Mutating an antibody against a Flavobacterium phosphopantetheine-binding protein

The target is a phosphopantetheine-binding protein from Flavobacterium psychroterrae: QYVAPVTDLEIELVKIWQEVLGVETIGITDNFFELGGHSLSATVVINKIMKSLNIEISLRDFLFKNDIRGIAEVISEREWLTTEVSFKNEIII

The starting antibody Fv, numbered sequentially along each chain: VH: QVQLQQPGAELVKPGASVKLSCKASGYTSKLNNINWVKQRPGQGLEWIGNIGLLSRRSHYNEKFKNKATLTVDTSSSTAYMQLSSLTSDDSAVYYCANFTQISAYWGQGTLVTVSA VL: DIVMTQAAPSVPVTPGESVSISCRSSKSLLDSNGNTYLYWFLQRPGQSPQLLIYRVSNRASGVPDRFSGSGSGTAFTLRISRVEAEDVGVYYCLQYSPPSSTFGAGTKLELK

Predicted structure:
Amino acid sequence: QYVAPVTDLEIELVKIWQEVLGVETIGITDNFFELGGHSLSATVVINKIMKSLNIEISLRDFLFKNDIRGIAEVISEREWLTTEVSFKNEIII
Amino acid sequence: QVQLQQPGAELVKPGASVKLSCKASGYTSKLNNINWVKQRPGQGLEWIGNIGLLSRRSHYNEKFKNKATLTVDTSSSTAYMQLSSLTSDDSAVYYCANFTQISAYWGQGTLVTVSA
Amino acid sequence: DIVMTQAAPSVPVTPGESVSISCRSSKSLLDSNGNTYLYWFLQRPGQSPQLLIYRVSNRASGVPDRFSGSGSGTAFTLRISRVEAEDVGVYYCLQYSPPSSTFGAGTKLELK
Repeated sequence: QYVAPVTDLEIELVKIWQEVLGVETIGITDNFFELGGHSLSATVVINKIMKSLNIEISLRDFLFKNDIRGIAEVISEREWLTTEVSFKNEIII
Repeated sequence: QVQLQQPGAELVKPGASVKLSCKASGYTSKLNNINWVKQRPGQGLEWIGNIGLLSRRSHYNEKFKNKATLTVDTSSSTAYMQLSSLTSDDSAVYYCANFTQISAYWGQGTLVTVSA
Repeated sequence: DIVMTQAAPSVPVTPGESVSISCRSSKSLLDSNGNTYLYWFLQRPGQSPQLLIYRVSNRASGVPDRFSGSGSGTAFTLRISRVEAEDVGVYYCLQYSPPSSTFGAGTKLELK
């Protein structure tokens, strides 16, 4: 069942997943692995989220949640505990 | 640094609602959340809840989940808290604040007075 | 929700003395990553609160080294060495970790 992105965060996450997976249509409840994702591509997604949104997500949390709705929940919890200096000065690209 | 600007006072009638604003300026690109805190005259601080600026998700102290509603307007860099069904118990100073792992930035607070 | 208890509502002190302020939580604040998000704030009369200590024991920017924090699990202490007149105010502990946050009731520091 296709569930469209509604929030700005969900829209951005869809864009990131489209870039990494090469899939045109992605719903927020679509399973990352059923769309062709793997641990390596999950790491690429996590790095893009850090770069564009300044939010760190562990590989374990990403693999456990496995869809955009679940990842958005993890991001919400991370918003509580963001460090100012670490993200600005420590991003390695 | 982030600066949070709140109106100084609001006078409201019992039973009404009020929408308090908290306008962010400065390094707002690093602003991740806004917390709201109540302080009655001569009393301590009570955490009301927070809202994530990116996720738009709110978390509430159980005591306030039927009293307060948190929203944000990112285009104006402004967070809002609506307080409903006001009573004299709601008369207090209400702070907005941004907390991180290593820092805290507070607004000056808005004094809400609920009076007939 | 976690309850934060500051058992002493006020603490009298003579300038130059050292004082400790206690804060206890109803459950451990140690998270699965080994972090503890316990904060101390000072609110001086007529002012917004200001951060003194973050994550149990780290001084915030600009805070004098006579302020120190310690503790773990459910028991935490703010220590103020060589108290000065400007230290008068109410000290609050705060636990700040999802899904909720809680202030202690506050401890007022008063000069004798």

All structures and binding effects here are model predictions, so experiments could show something different.

The first candidate is heavy-chain N32K+N33V. Asn32 packs against target Glu79 and Thr82 and hydrogen-bonds to Thr82, while Asn33 bonds to the Glu79 backbone. Predicted affinity holds steady. The new residues keep the packing without either bond, suggesting those bonds are dispensable. The starting antibody remains the working design.

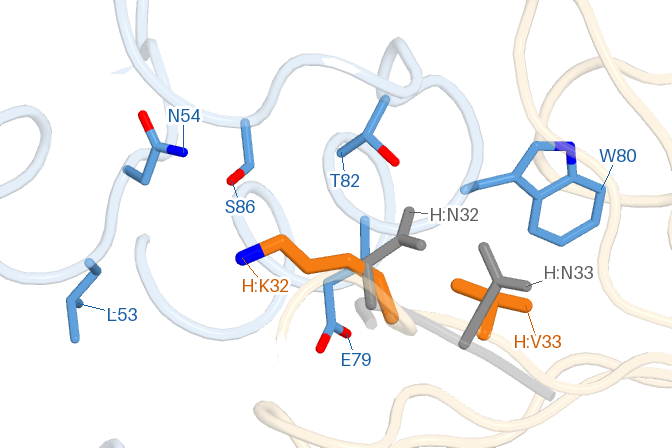
Heavy-chain N32K+N33V near target Glu79 and Thr82, with old side chains gray, new ones orange and target residues blue. Throughout, dashed lines are the polar contacts of just the one model drawn; a bond that most other predictions lack is treated as absent in the text.

Next comes heavy-chain N33T with light-chain P99Y, replacing the asparagine bonded to target Glu79 and a proline that grazes target Trp80. Predicted affinity falls sharply. No reliable binding arrangement emerges, so contacts cannot explain the loss.

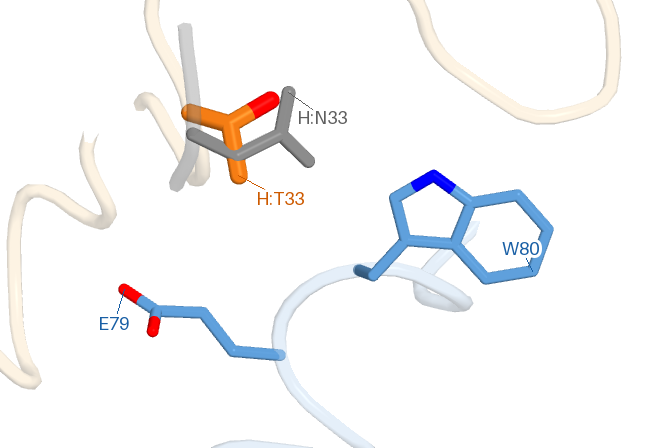
Heavy-chain N33T near target Glu79 and Trp80.

Heavy-chain H59E+Q101H changes a histidine resting on target Trp80 and a glutamine that packs against target Leu81 and Thr83 and hydrogen-bonds to the Leu81 and Thr82 backbone. The predicted effect is strongly negative. The complex cannot be modelled confidently, though losing either set of contacts could be responsible.

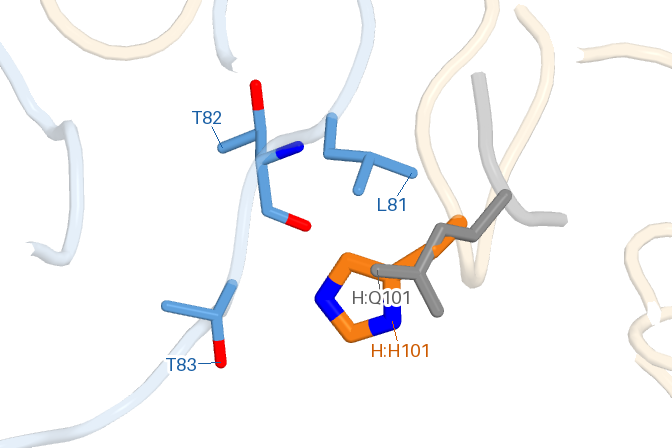
Heavy-chain Q101H near target Leu81, Thr82 and Thr83.

Light-chain P99V alters only the proline grazing target Trp80. The predicted effect is neutral. The antibody shifts and valine just brushes target Glu77, consistent with a peripheral position.

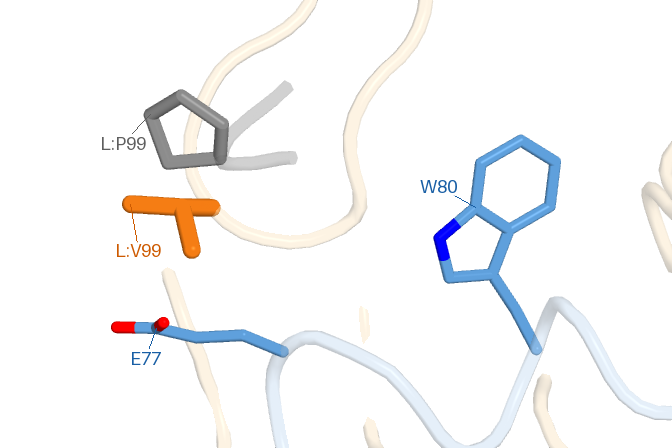
Light-chain P99V near target Glu77 and Trp80.

In heavy-chain N32Y+S55Y, the asparagine contacts target Glu79 and Thr82, while the serine packs on target Ser76 and bonds to Glu79 through both backbone and side chain. Predicted affinity falls. The placement is uncertain, but tyrosine may be too bulky for the serine's site.

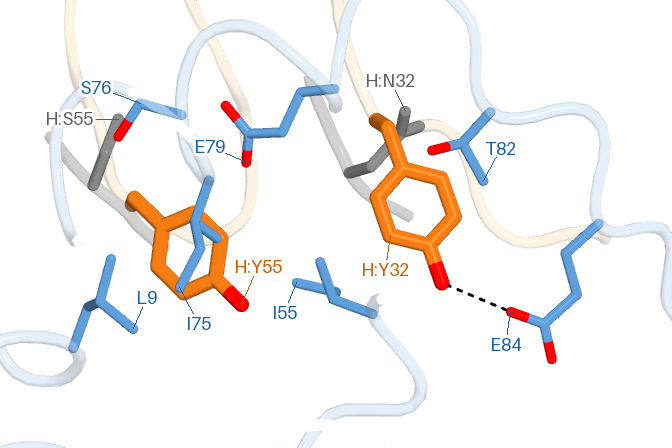
Heavy-chain N32Y+S55Y near target Ser76, Glu79 and Thr82.

Heavy-chain N33S with light-chain S97L replaces the asparagine bonded to the target Glu79 backbone and a serine skimming target Trp80. Predicted affinity rises, and this becomes the working design. Neither new residue makes much contact, but the antibody shifts: heavy-chain Asn32 bonds to the Trp80 backbone, and light-chain Asp31 forms a salt bridge with target Arg78. The benefit may be indirect and cannot be assigned to either mutation.

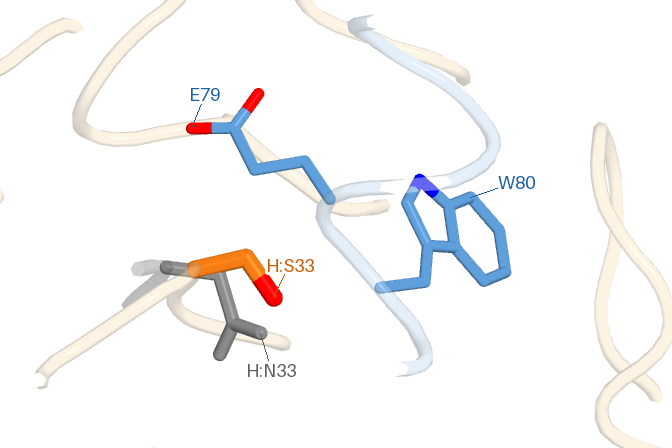
Heavy-chain N33S near target Glu79 and Trp80.

Heavy-chain R57I removes an arginine that now forms salt bridges with target Glu10 and Glu73 and packs on Ala72 and Ser76. The predicted effect is positive, so the mutation stays. Isoleucine keeps the packing, and as the complex resettles, heavy-chain Leu31 and Thr100 engage target Thr82 while heavy-chain Ile102 reaches target Val85. Exposed salt bridges often contribute little, and a compact hydrophobe probably suits this helix face better.

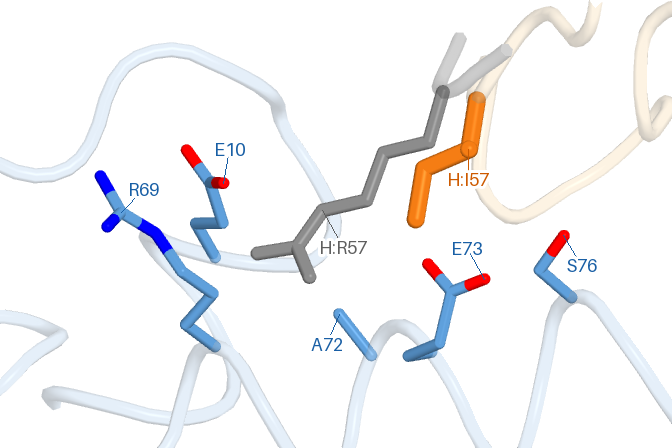
Heavy-chain R57I near target Glu10, Ala72, Glu73 and Ser76.

Heavy-chain L31G comes paired with light-chain L97P. Leu31 packs on target Ile55 and makes a backbone bond to Thr82, whereas Leu97 hardly meets target Trp80. Predicted affinity drops. Proline packs on Trp80, but heavy-chain Trp47 and Asn50 lose hold of it, and glycine keeps neither Leu31 interaction. Either loss could matter.

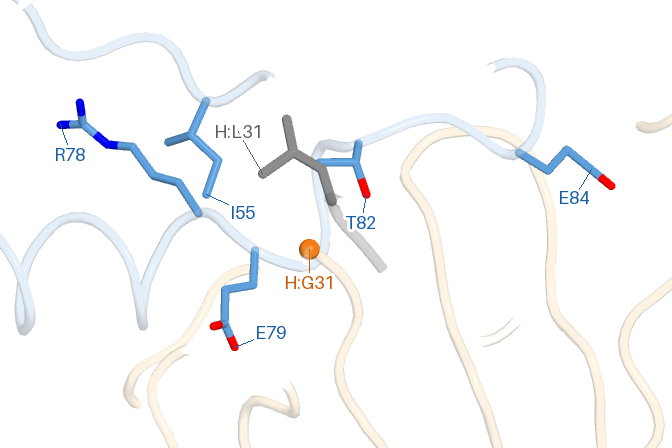
Heavy-chain L31G near target Ile55 and Thr82.

Light-chain P99Y now appears alone, with the proline still at the edge of target Trp80. Predicted affinity is essentially unchanged. Tyrosine packs on target Glu77 and Trp80, so added contact need not help. Proline stays.

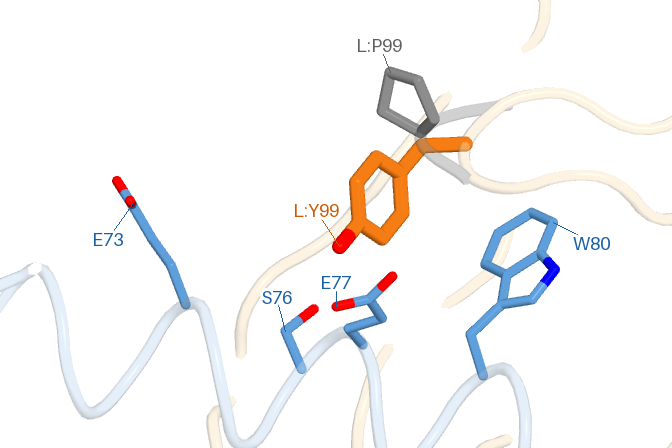
Light-chain P99Y near target Glu77 and Trp80.

Heavy-chain G26V+G52H replaces glycines that lightly touch the target, Gly26 at Ser86 through Lys88 and Gly52 at Glu79. The predicted effect is negative. Valine finds no stable partner, histidine presses against Glu79 and Trp80, and heavy-chain Leu31 loses its bond to target Thr82. The added bulk may disrupt a close fit.

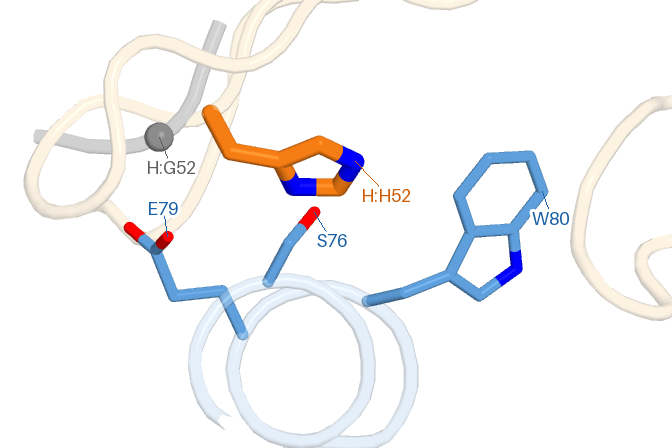
Heavy-chain G52H near target Ser76, Glu79 and Trp80.

With heavy-chain Y27G+S33T, both original residues make only glancing contact, Tyr27 with target Ser86 and Phe87, and Ser33 with Glu79 and Trp80. Predicted affinity stays level, and the pair is not adopted. Threonine packs on Glu79, and the tyrosine ring seems expendable. Since N33T and P99Y are each tolerated in this background, their earlier result may reflect their combination or the older background.

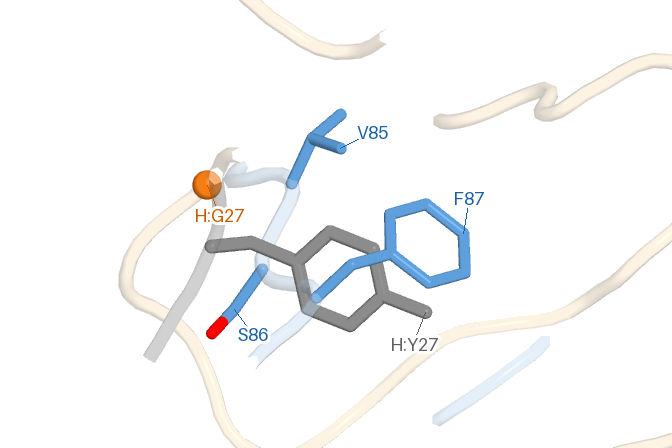
Heavy-chain Y27G near target Val85, Ser86 and Phe87.

Heavy-chain I57N+I102K exchanges the isoleucines lying against target Ala72 and Ser76, and against Val85, respectively. Predicted affinity falls steeply. Asparagine bonds to Ser76 but leaves Ala72, lysine has no lasting contact, and the antibody shifts. A new hydrogen bond apparently cannot repay the lost hydrophobic packing, though each site's share is unknown.

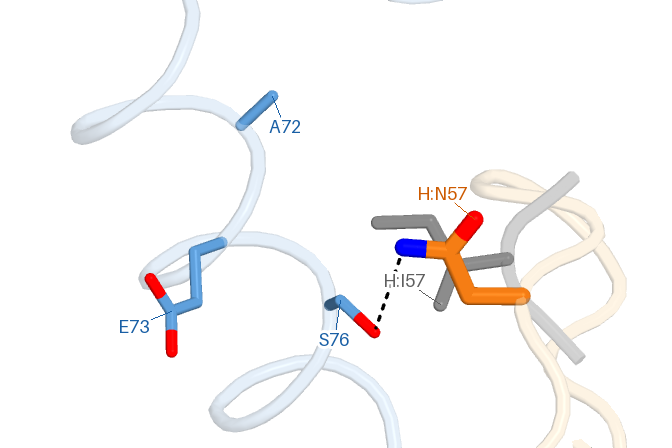
Heavy-chain I57N near target Ala72, Glu73 and Ser76.

Light-chain Y96R replaces a tyrosine that packs on target Trp80 and bonds to it through its own backbone. The predicted effect is positive, and arginine joins the working design. It keeps that bond and adds one from its side chain to the Trp80 backbone, while heavy-chain Leu31 gains packing on target Arg78 and Glu79. A long, flexible donor probably serves this backbone carbonyl better than a ring does.

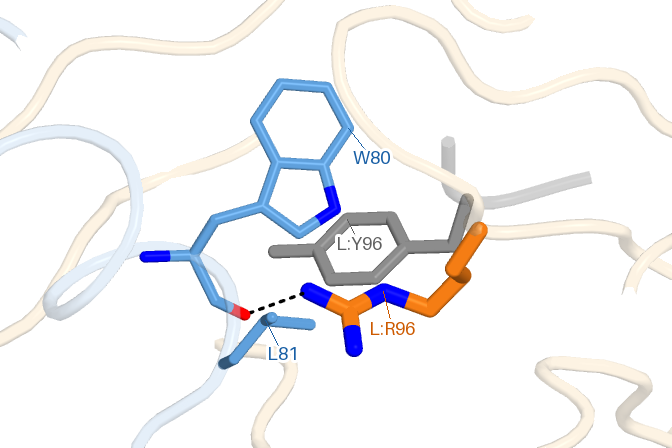
Light-chain Y96R near target Trp80 and Leu81.

Heavy-chain T28N changes a threonine resting against target Lys88. The predicted effect is negligible, and threonine stays. Asparagine only brushes target Asn89, suggesting this outlying contact matters little.

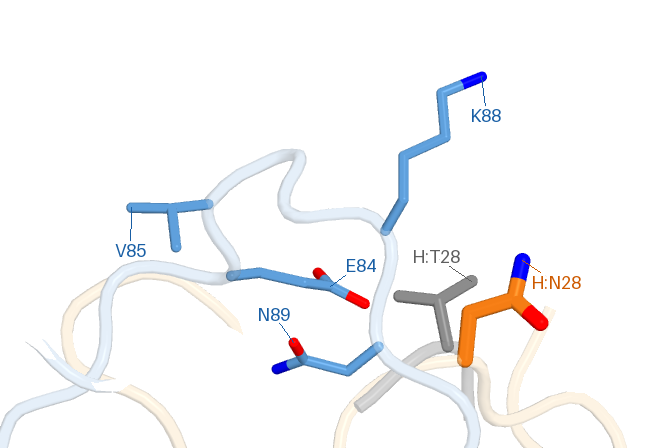
Heavy-chain T28N near target Lys88 and Asn89.

In heavy-chain L54I+R56S, the leucine packs on target Leu9 and Ile75 with a backbone bond to Glu79, and the arginine lies against target Thr7. Predicted affinity rises, and both mutations carry forward. Isoleucine keeps those contacts and adds target Ile55, serine still meets Thr7, and heavy-chain Thr74 bonds to target Asp8. Better hydrophobic filling or less neighboring bulk could explain the gain.

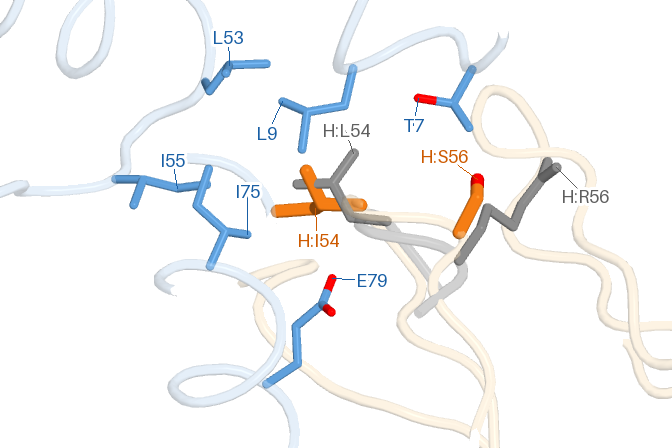
Heavy-chain L54I+R56S near target Thr7, Leu9, Ile55 and Ile75.

Heavy-chain S33K with light-chain P99R replaces a serine now packed on target Glu79 and the proline beside target Trp80. The predicted effect is negative. Lysine reaches target Ser76, Glu79 and Trp80, while arginine finds no steady partner. Heavy-chain Trp47, Asn50 and His59 all lose their packing on Trp80, perhaps because the lysine intrudes.

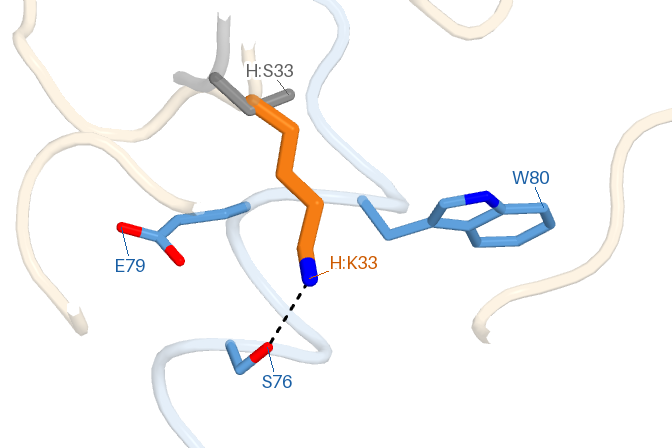
Heavy-chain S33K near target Ser76, Glu79 and Trp80.

Heavy-chain K30E with light-chain P98G changes a lysine lacking stable target contact and a proline packed against target Trp80 and Leu81. Predicted affinity falls a long way. Glutamate grazes target Thr83, glycine barely reaches Trp80, and the shifted antibody loses heavy-chain Leu31's packing. Removing proline's rigid nonpolar ring is a likely cause, although an added negative charge could also hurt near this acidic surface.

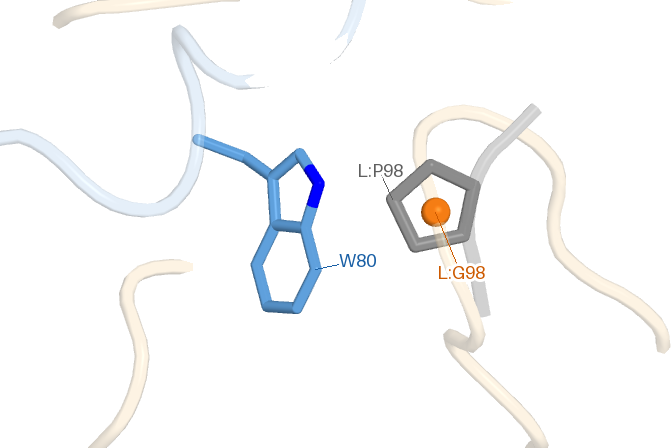
Light-chain P98G near target Trp80, with the old antibody overlaid on the new pose.

The best design overall carries heavy-chain N33S+L54I+R56S+R57I and light-chain Y96R+S97L. Its predicted affinity is far above the starting antibody's, and its interface is modelled confidently: VH: QVQLQQPGAELVKPGASVKLSCKASGYTSKLNSINWVKQRPGQGLEWIGNIGLISSISHYNEKFKNKATLTVDTSSSTAYMQLSSLTSDDSAVYYCANFTQISAYWGQGTLVTVSA VL: DIVMTQAAPSVPVTPGESVSISCRSSKSLLDSNGNTYLYWFLQRPGQSPQLLIYRVSNRASGVPDRFSGSGSGTAFTLRISRVEAEDVGVYYCLQRLPPSSTFGAGTKLELK

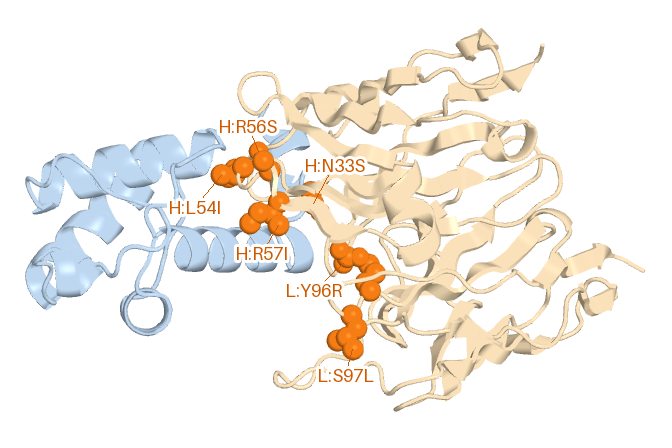
The final complex, with the target pale blue, the antibody pale orange and mutated side chains as orange spheres.

The predictions favor an interface centered on target Glu79, Trp80 and Leu81. Glu79 takes hydrogen bonds from the heavy-chain backbone at positions 53 to 55 and from the small Ser55 side chain. Trp80 is enclosed by heavy-chain Trp47, Asn50 and His59 and light-chain Pro98, while light-chain Arg96 and heavy-chain Gln101 supply hydrogen bonds to the target backbone from Trp80 to Thr82.

Around that center, the predictions favor aliphatic heavy-chain residues: Ile54 against target Leu9, Ile55 and Ile75, Ile57 against Ala72 and Ser76, Leu31 against Ile55, and Ile102 against Val85. They argue against making these sites polar, reducing heavy-chain Leu31 or light-chain Pro98 to glycine, or placing bulky residues at heavy-chain 33, 52 and 55, although most of these warnings rest on paired mutations. Heavy-chain 27 and 28 and light-chain 99 look more forgiving.